# Fitting a minibinder to a plant RWD domain

A tyrosine stands out on one face of an RWD domain-containing protein from flowering plants (Mesangiospermae), offering both an aromatic ring and a hydroxyl to a partner. This protein is our target, and the binder is a three-helix design of 66 residues. All structures and binding effects described here are predictions from computation, not measurements.

The target sequence: MIDYAQEQEMEIEALQAILMDEFEEIDASDSGLNTSNRCFQITISPQEEDDEETSKVLLALVFAHTEKYPDEPPLLHVKSLKGISLEHLQALKQKLEEEASENLGMAMIYTLISSAKEWLDETFRQVVVEEVVETTKDDVR

The starting binder: SRARRELRRLRRLLRRLERGGADRAFIEFMAEIIERIETMPDDSARFQSLLRFARRQIFRGLARAQ

Here is the predicted structure of the unmutated complex.
């Protein structure tokens, strides 16, 4: 029999130990989630930009455990702290919800954080790559 | 210590999970937890809590790989 509350508490302690100042408990009224459970926010920047003050984009990932987490998905909310459009947030939220469903049975919050960080890195780097490819086409014929 | 021996065993099991194709983010998380507790006193409550978490997740990952 899984003790869901113990599982959830252990994951929170592990996340806090690894993420430190980027991981914080927030009031449920500030979470954007409709829940009476504890709510947490993780501040996420692209992998190339380690300093939050110099980053051009900054994401908040908010989660709360559900009663039978990790056998059920967590509640998730994403918001822009800096420079992220609503359309990008909607795409990211959909991606994270699909990934949560793929990770049932395992403590998954770090996996979701990692996925969001990689998504930010790729999404905001992709524009530069497209620009370079177009400038090299057919100049030497 | 017994806890330190268990930590070394968990590290070996984690490598087995990695070679078996377990999720990269999961492997990274477990590795970071193990590295963090290497610097903690063996008798601290935090050391024991994190060790218990890593043990449970690694063994659960092994069971799911079968």
């Amino acid at each position: 029999m899984i003790d869901y509350a113990q599982e959830q508490e252990m994951e929170i302690e592990a996340l806090q130990a690894i993420l430190m100042d980027e991981f914080e408990e927030i009031d449920a009224s500030d979470s954007g989630l409709n829940t009476s459970n504890r709510c947490f926010q993780i501040t996420i920047s692209p992998q190339e930009e380690d300093d939050e003050e110099t980053s051009k984009v900054l994401l908040a990932l908010v989660f709360a455990h559900t009663e039978k987490y990790p056998d059920e998905p967590p509640l998730l909310h994403v918001k822009s702290l800096k420079g992220i459009s609503l359309e990008h947030l909607q795409a990211l939220k959909q991606k994270l919800e699909e990934e949560a469903s793929e990770n049932l049975g395992m403590a998954m919050i770090y996996t979701l954080i990692s996925s969001a960080k990689e998504w930010l890195d790729e999404t905001f780097r992709q524009v530069v790559v497209e620009e370079v490819v177009e400038t090299t086409k057919d100049d030497v014929r | 210590s017994r806890a330190r021996r268990e930590l070394r065993r968990l590290r070996r099991l984690l490598r087995r999970l990695e070679r078996g194709g377990a999720d990269r983010a999961f492997i990274e998380f477990m590795a970071e937890i193990i590295e963090r507790i290497e610097t903690m006193p063996d008798d601290s409550a935090r050391f024991q809590s994190l060790l218990r978490f890593a043990r449970r997740q690694i063994f659960r990952g092994l069971a799911r790989a079968q």

That tyrosine is the target's Tyr110. Beside it, a target helix presents the nonpolar Met10, Ala14, Leu15, Ala17 and Ile18, bordered by the acidic Glu7, Glu11 and Glu13. A nearby target loop adds Met106 and Ala107. The binder lays helices 2 and 3 across this surface, with its Phe29 and Phe53 in the middle.

Each step makes one or more replacements in the binder and is compared with the working design, meaning the best one so far.

## The edges of the interface

What does Gln57Trp do on helix 3? The calculation sees little difference, and the working design stays. The glutamine hydrogen-bonds to the target's Glu7 and the backbone of Ala107. Tryptophan gives up both bonds and rests against Glu7, Met106 and Ala107. A few neighboring contacts fade, while the binder's Arg60 gains a bond to the backbone of target Gly105. The added surface may roughly offset the lost bonds.

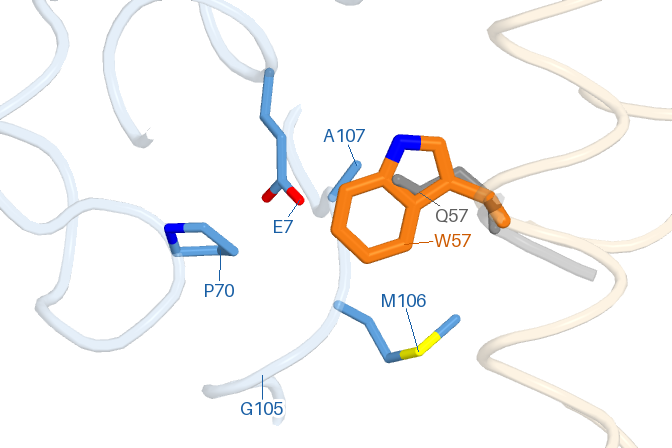
Gln57Trp near target Glu7, Met106 and Ala107, with the old side chain in gray, the new one in orange and target residues in blue. Dashes in these pictures mark polar contacts in a single prediction; the discussion ignores those that don't recur across predictions.

How does Arg24Pro fare at the start of helix 2? It performs about the same in silico and is not kept. The arginine only grazes the target's Glu118, and proline makes no lasting contact. There is little to lose here, and a helix's first turn usually accommodates proline.

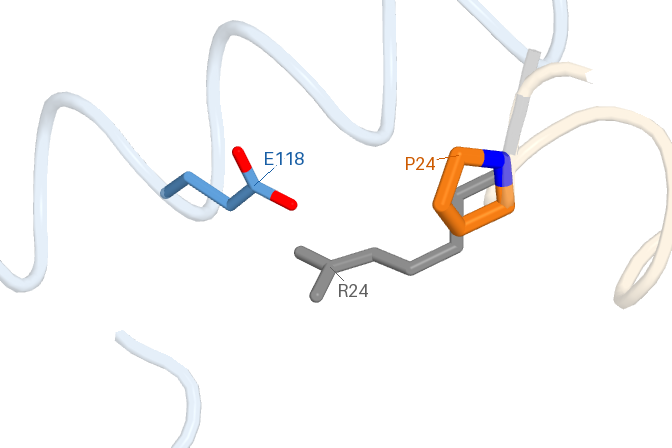
Arg24Pro with target Glu118.

## Across helices 2 and 3

What happens with Glu28Leu/Phe53Tyr/Gly61Glu? The calculation strongly disfavors it. The binder's Glu28 lies against target Tyr110 and hydrogen-bonds to it, and leucine does neither. Tyr53 keeps the phenylalanine's contacts with target Met10, Glu11 and Ala14 but loses Ala107. Position 61 only brushes the target either way. The lost bond and the added ring hydroxyl are both plausible costs.

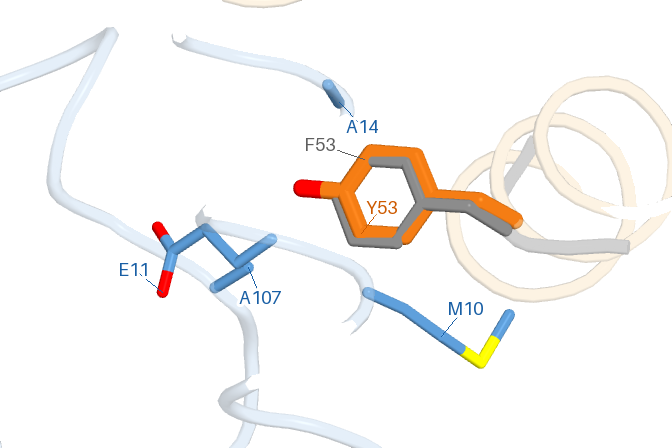
Phe53Tyr with target Met10, Glu11, Ala14 and Ala107.

And Glu28Ala/Arg52Asn/Phe53Tyr? This variant also underperforms in silico by a wide margin. Alanine hardly reaches the target's Tyr110, and Asn52 drops the arginine's contact with Met10. Tyr53 now touches target Glu7, Met10 and Glu11, losing Ala14 and Ala107. A hydroxyl may sit poorly between those alanines, but both tyrosine variants also remove the binder's Glu28, so the effects cannot be separated.

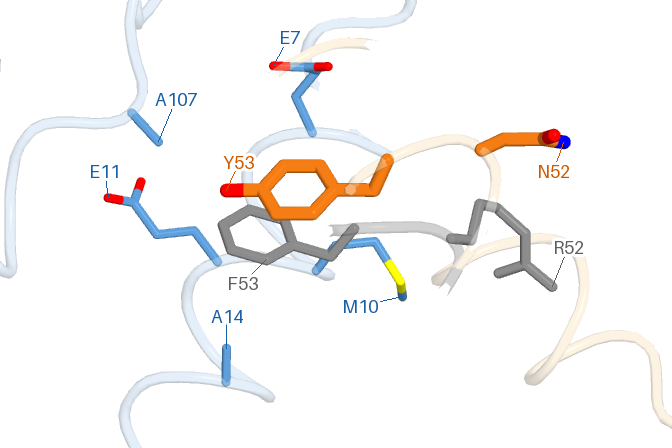
Phe53Tyr and Arg52Asn with target Glu7, Met10, Glu11, Ala14 and Ala107.

Does Leu13Met/Arg36Lys/Ile58Val make a difference? The predicted stability of the complex is essentially unchanged, so none of these is adopted. Binder positions 13 and 58 have no steady contact with the target. Lys36 preserves the arginine's hydrogen bond to the backbone of target Ala17 and also leans on that residue, much as one long, basic side chain might substitute for another.

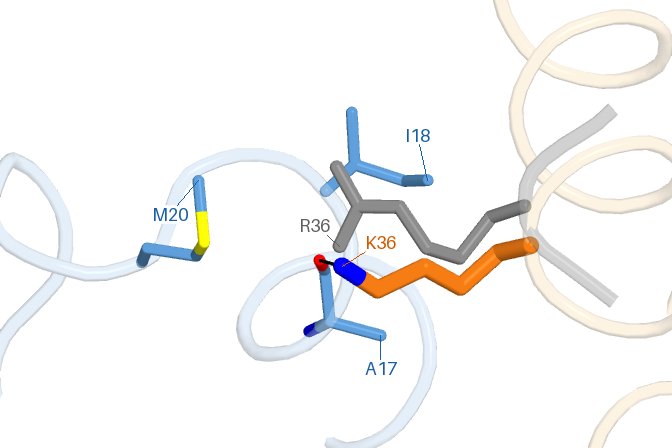
Arg36Lys with target Ala17, Ile18 and Met20.

## The binder's loop and its polar contacts

Where does Asp23Gln/Phe29Leu/Ser49His lead? It is heavily disfavored by the calculation, which finds no reliable placement for the binder. In the working design, Asp23 in the loop before helix 2 hydrogen-bonds to target Thr111, and Ser49 does so to target Glu13. Phe29 spans the target's Ala14, Leu15, Ile18 and Tyr110. Leucine may be too small for that span, though there are no trustworthy new contacts to check.

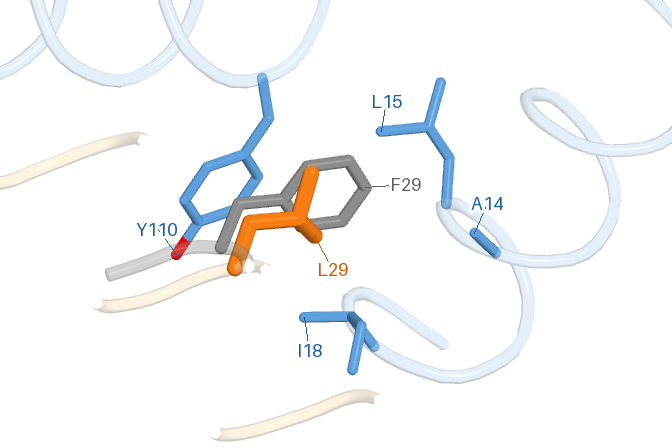
Phe29Leu with target Ala14, Leu15, Ile18 and Tyr110.

What about Asp23Ala/Phe26Leu/Arg60Tyr? The set is predicted to destabilize the complex. Alanine cannot make the bond to target Thr111, while Leu26 still meets target Met106. Tyr60 lies against the target's Gly105 and Met106 but forfeits the arginine's salt bridge with Glu7. The binder's Arg56 also loses its bond to target Gln6. These polar losses probably outweigh the added packing.

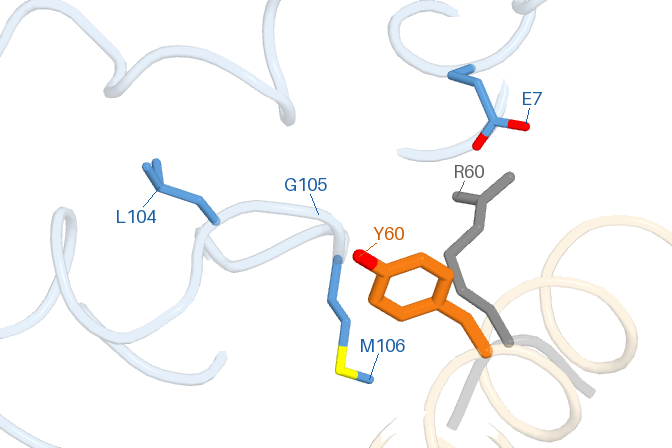
Arg60Tyr with target Glu7, Leu104, Gly105 and Met106.

How does the calculation treat Asp23Tyr/Glu32Phe/Gln57Ile? It disfavors the variant sharply. Tyr23 trades the bond to target Thr111 for contact with Met106, and Phe32 reaches target Ala17 as well as Ile18. Ile57 touches only target Glu7, without the glutamine's hydrogen bonds. Other contacts along helix 3 reshuffle. Tryptophan lost the same bonds at position 57 with no clear penalty, so their loss alone is an unlikely explanation.

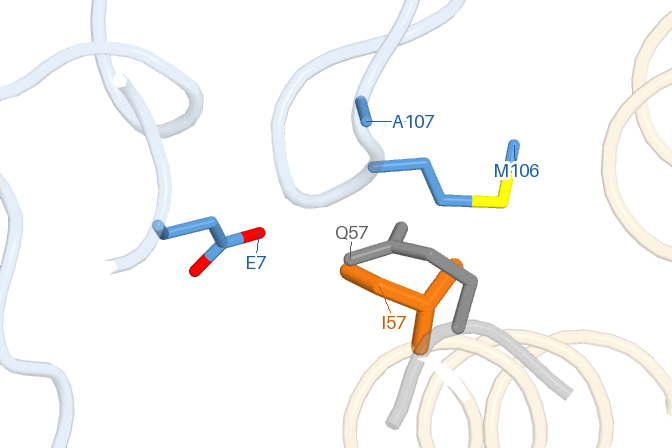
Gln57Ile with target Glu7, Met106 and Ala107.

What does Ser49Thr do on helix 3? It is predicted to stabilize the complex and becomes the working design. The serine's hydrogen bond to target Glu13 gives way to threonine packing against Met10 and Glu13. The binder's Ile33 also gains contact with target Ala14, and its Leu50 with Glu13. The extra methyl group seems to fill space beside the methionine, a better fit than the polar bond alone.

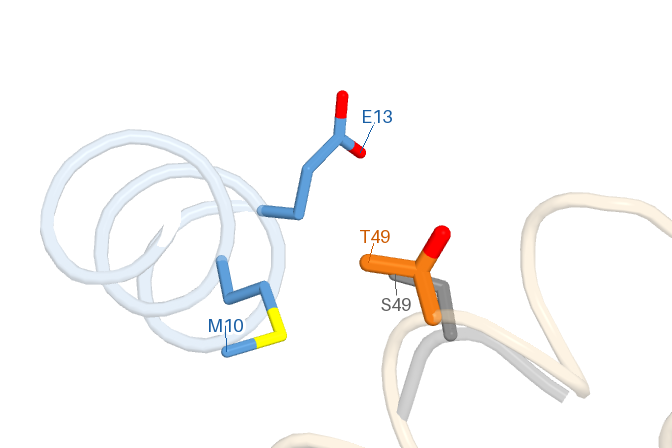
Ser49Thr with target Met10 and Glu13.

## Helix 2 and the hydrophobic center

With Thr49 in place, how does Phe29Leu/Arg36Lys/Gln57Phe perform? It falls far behind in silico, with no dependable binding arrangement. The replacements affect the ring over the target's central patch and the hydrogen bonds to the backbones of target Ala17 and Ala107. Lys36 and an aromatic residue at 57 were each tolerated earlier, so suspicion falls on Leu29, without proof.

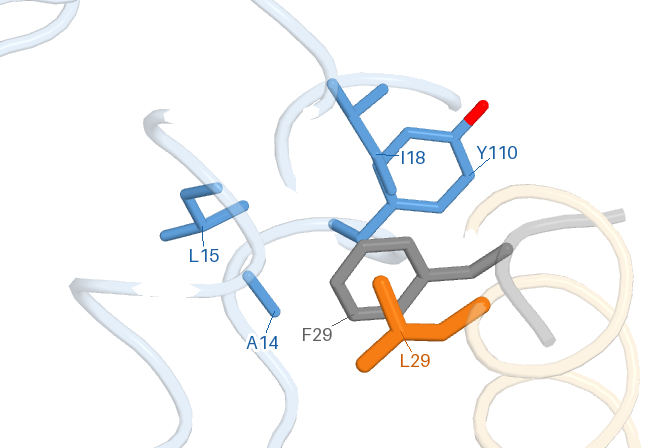
Phe29Leu with target Ala14, Leu15, Ile18 and Tyr110.

What comes of Glu32Lys/Ile33Trp/Arg64Val? The prediction is a much less stable complex. Lys32 stays on target Ile18 and adds a hydrogen bond to Tyr110, and Val64 still touches target Met106. Trp33 keeps target Ala14 but loses Ile18, while the binder's Thr49, Phe53 and Arg56 each shed a contact. The bulky indole may keep helix 3 from seating closely.

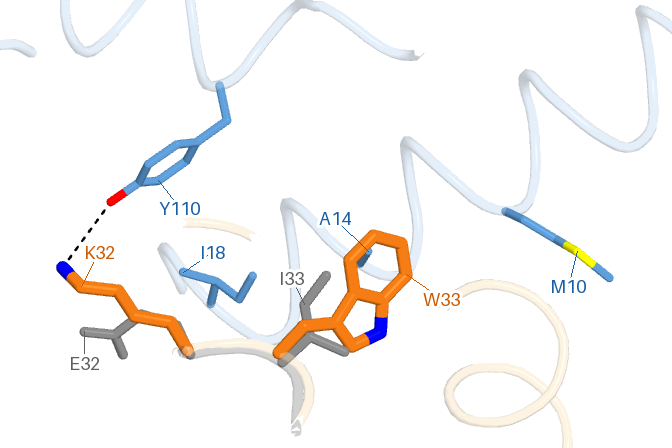
Ile33Trp and Glu32Lys with target Met10, Ala14, Ile18 and Tyr110.

What does Phe29Glu do by itself? The calculation strongly disfavors it, and the binder shifts on the target. Glutamate leaves the patch of target Ala14, Leu15, Ile18 and Tyr110, touching Thr111 and hydrogen-bonding to Ser114 instead. The binder's Glu28 loses target Tyr110, which now meets binder positions 32, 33 and 36. This single replacement shows that position 29 matters, probably because a charge cannot stand in for a buried ring.

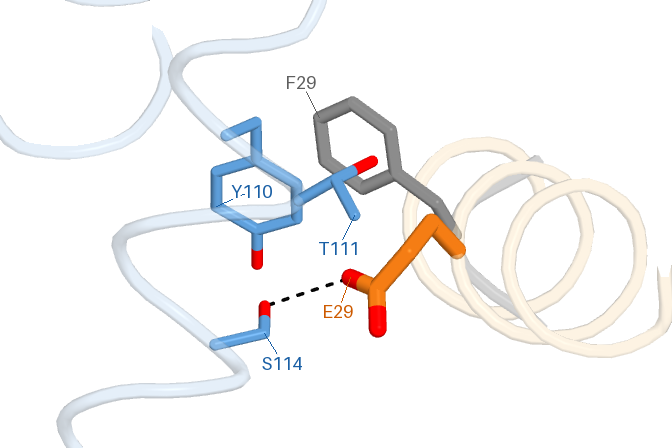
Phe29Glu with target Tyr110, Thr111 and Ser114, the earlier binder laid onto the variant's pose.

Does Ala3Pro/Arg24Pro/Thr39Ser change the picture? It comes out about level in silico and is set aside. None of the new side chains contacts the target steadily, and of the old ones only Arg24 skims it, at Glu118. The binder's Asp23 regains its bond to target Thr111, with no evident benefit.

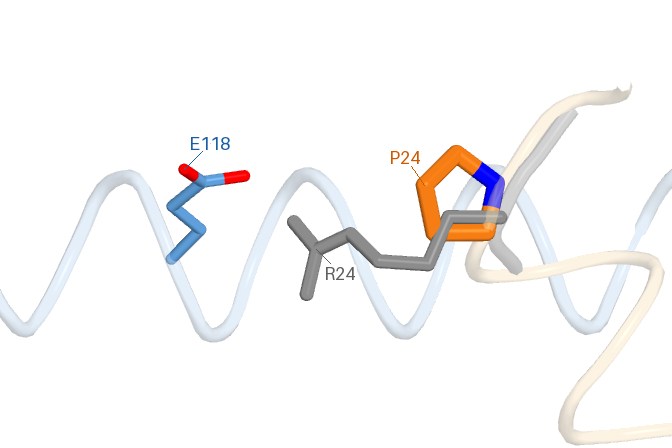
Arg24Pro with target Glu118.

How about Phe29Trp/Phe53Glu/Gln57Val? This combination badly underperforms in silico and yields no credible pose. It enlarges one central ring, puts a negative charge where the other lay beside target Glu11, and removes the side chain that bonds to the backbone of target Ala107. Crowding and charge repulsion are both reasonable guesses.

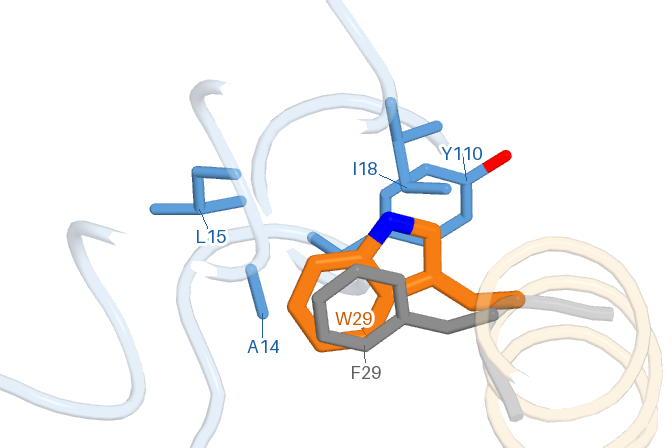
Phe29Trp with target Ala14, Leu15, Ile18 and Tyr110, the variant laid onto the earlier design's pose.

What follows from Phe29Tyr/Arg36Ala/Gly61Leu? It is predicted to destabilize the complex substantially. Tyr29 holds the target's Leu15, Ile18 and Tyr110 but loses Ala14. Ala36 drops the bond to the backbone of target Ala17, and Leu61 only grazes target Met106. The binder's Glu28 also leaves target Tyr110, and its Ile33 leaves Ile18. The added hydroxyl may nudge helix 2 out of place, though it is not tested alone.

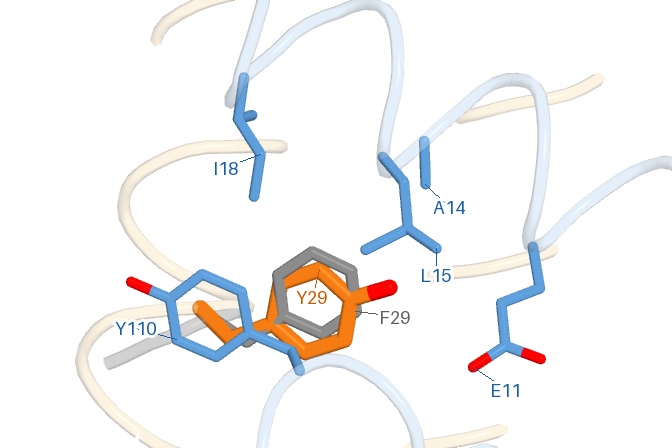
Phe29Tyr with target Glu11, Ala14, Leu15, Ile18 and Tyr110.

## The flanks of the two helices

What is the effect of Glu32Leu/Arg36Lys/Asp42Glu? The calculation favors it, and all three replacements join the working design. Leu32 meets target Ile18 as the glutamate did, now with a wholly nonpolar side chain. Lys36 exchanges the arginine's backbone bond for packing against target Ala17 and Ile18, and loop position 42 stays clear of the target. Better nonpolar cover for Ile18 is a plausible reason, but no one replacement can take the credit.

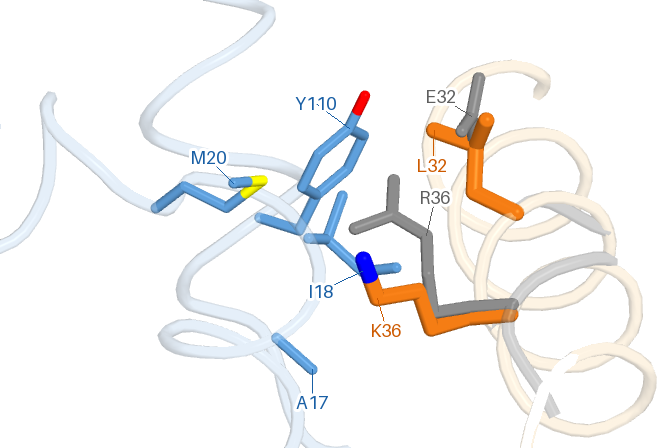
Arg36Lys and Glu32Leu with target Ala17, Ile18, Met20 and Tyr110.

Does Gly61Gln matter on helix 3? It makes no appreciable difference in silico, and glycine stays. Both residues merely brush the target's Met106, so the longer side chain seems to find little to hold. The bond from binder Asp23 to target Thr111 disappears without a clear cost.

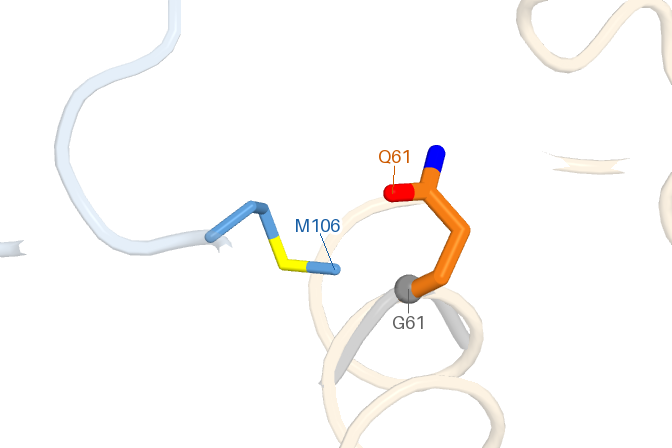
Gly61Gln with target Met106.

How does Phe29Met/Leu50Pro/Arg56Thr fare? The calculation disfavors it by a large margin. Met29 reaches the same target residues as phenylalanine, and Pro50 still touches target Ala14. Thr56, however, loses the arginine's hydrogen bond to target Gln6, its salt bridge with Glu7 and most of its contact with Met10. Proline within helix 3 may also distort the backbone, and a flexible methionine may fill the center less well than a ring.

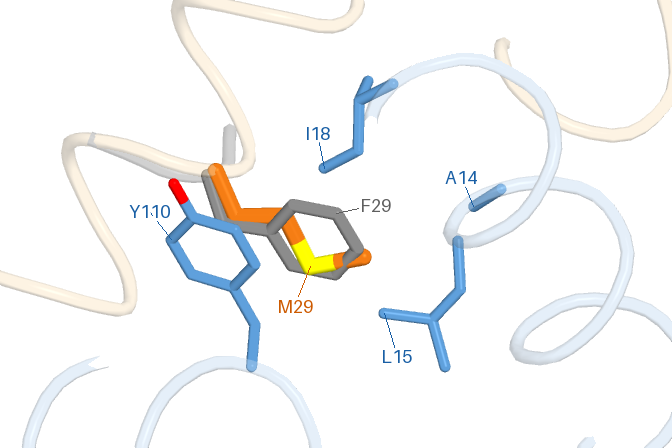
Phe29Met with target Ala14, Leu15, Ile18 and Tyr110.

## What this target wants from a binder

The best design carries Glu32Leu/Arg36Lys/Asp42Glu/Ser49Thr. It outperforms the starting binder in silico, and its interface is predicted with confidence.

Its sequence: SRARRELRRLRRLLRRLERGGADRAFIEFMALIIEKIETMPEDSARFQTLLRFARRQIFRGLARAQ

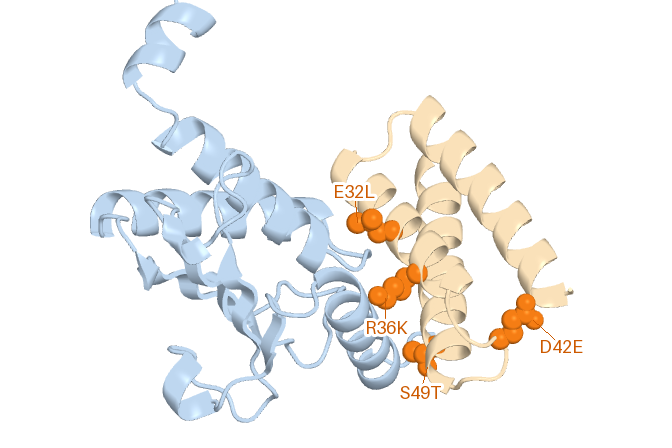
The whole final complex, with the target in pale blue, the binder in pale orange and the side chains that differ from the start as orange spheres.

The predictions favor two phenylalanines at the binder's center: Phe29 over target Ala14, Leu15, Ile18 and Tyr110, and Phe53 over target Met10, Glu11, Ala14 and Ala107. Every variant replacing either falls far behind, although only Phe29Glu is tested alone. Around them, the calculation prefers modest packing, with binder Thr49 against target Met10 and Glu13, and binder Leu32, Ile33 and Lys36 together around target Ile18.

At the rim, the favored designs keep binder Glu28 bonded to target Tyr110, and binder Arg56 and Arg60 paired with target Glu7. They also retain binder Asp23 near target Thr111 and Gln57 by target Ala107. Support for these residues comes from combined replacements, and position 57 also tolerates tryptophan. Pro24 and Gln61 on the binder's fringe make little predicted difference.

The clearest thing to avoid, by these predictions, is a negative charge at binder position 29. With less certainty, they also argue against resizing or adding a hydroxyl to the central rings, placing a bulky residue at 33, putting proline within helix 3, and removing the arginines that face the target's Glu7.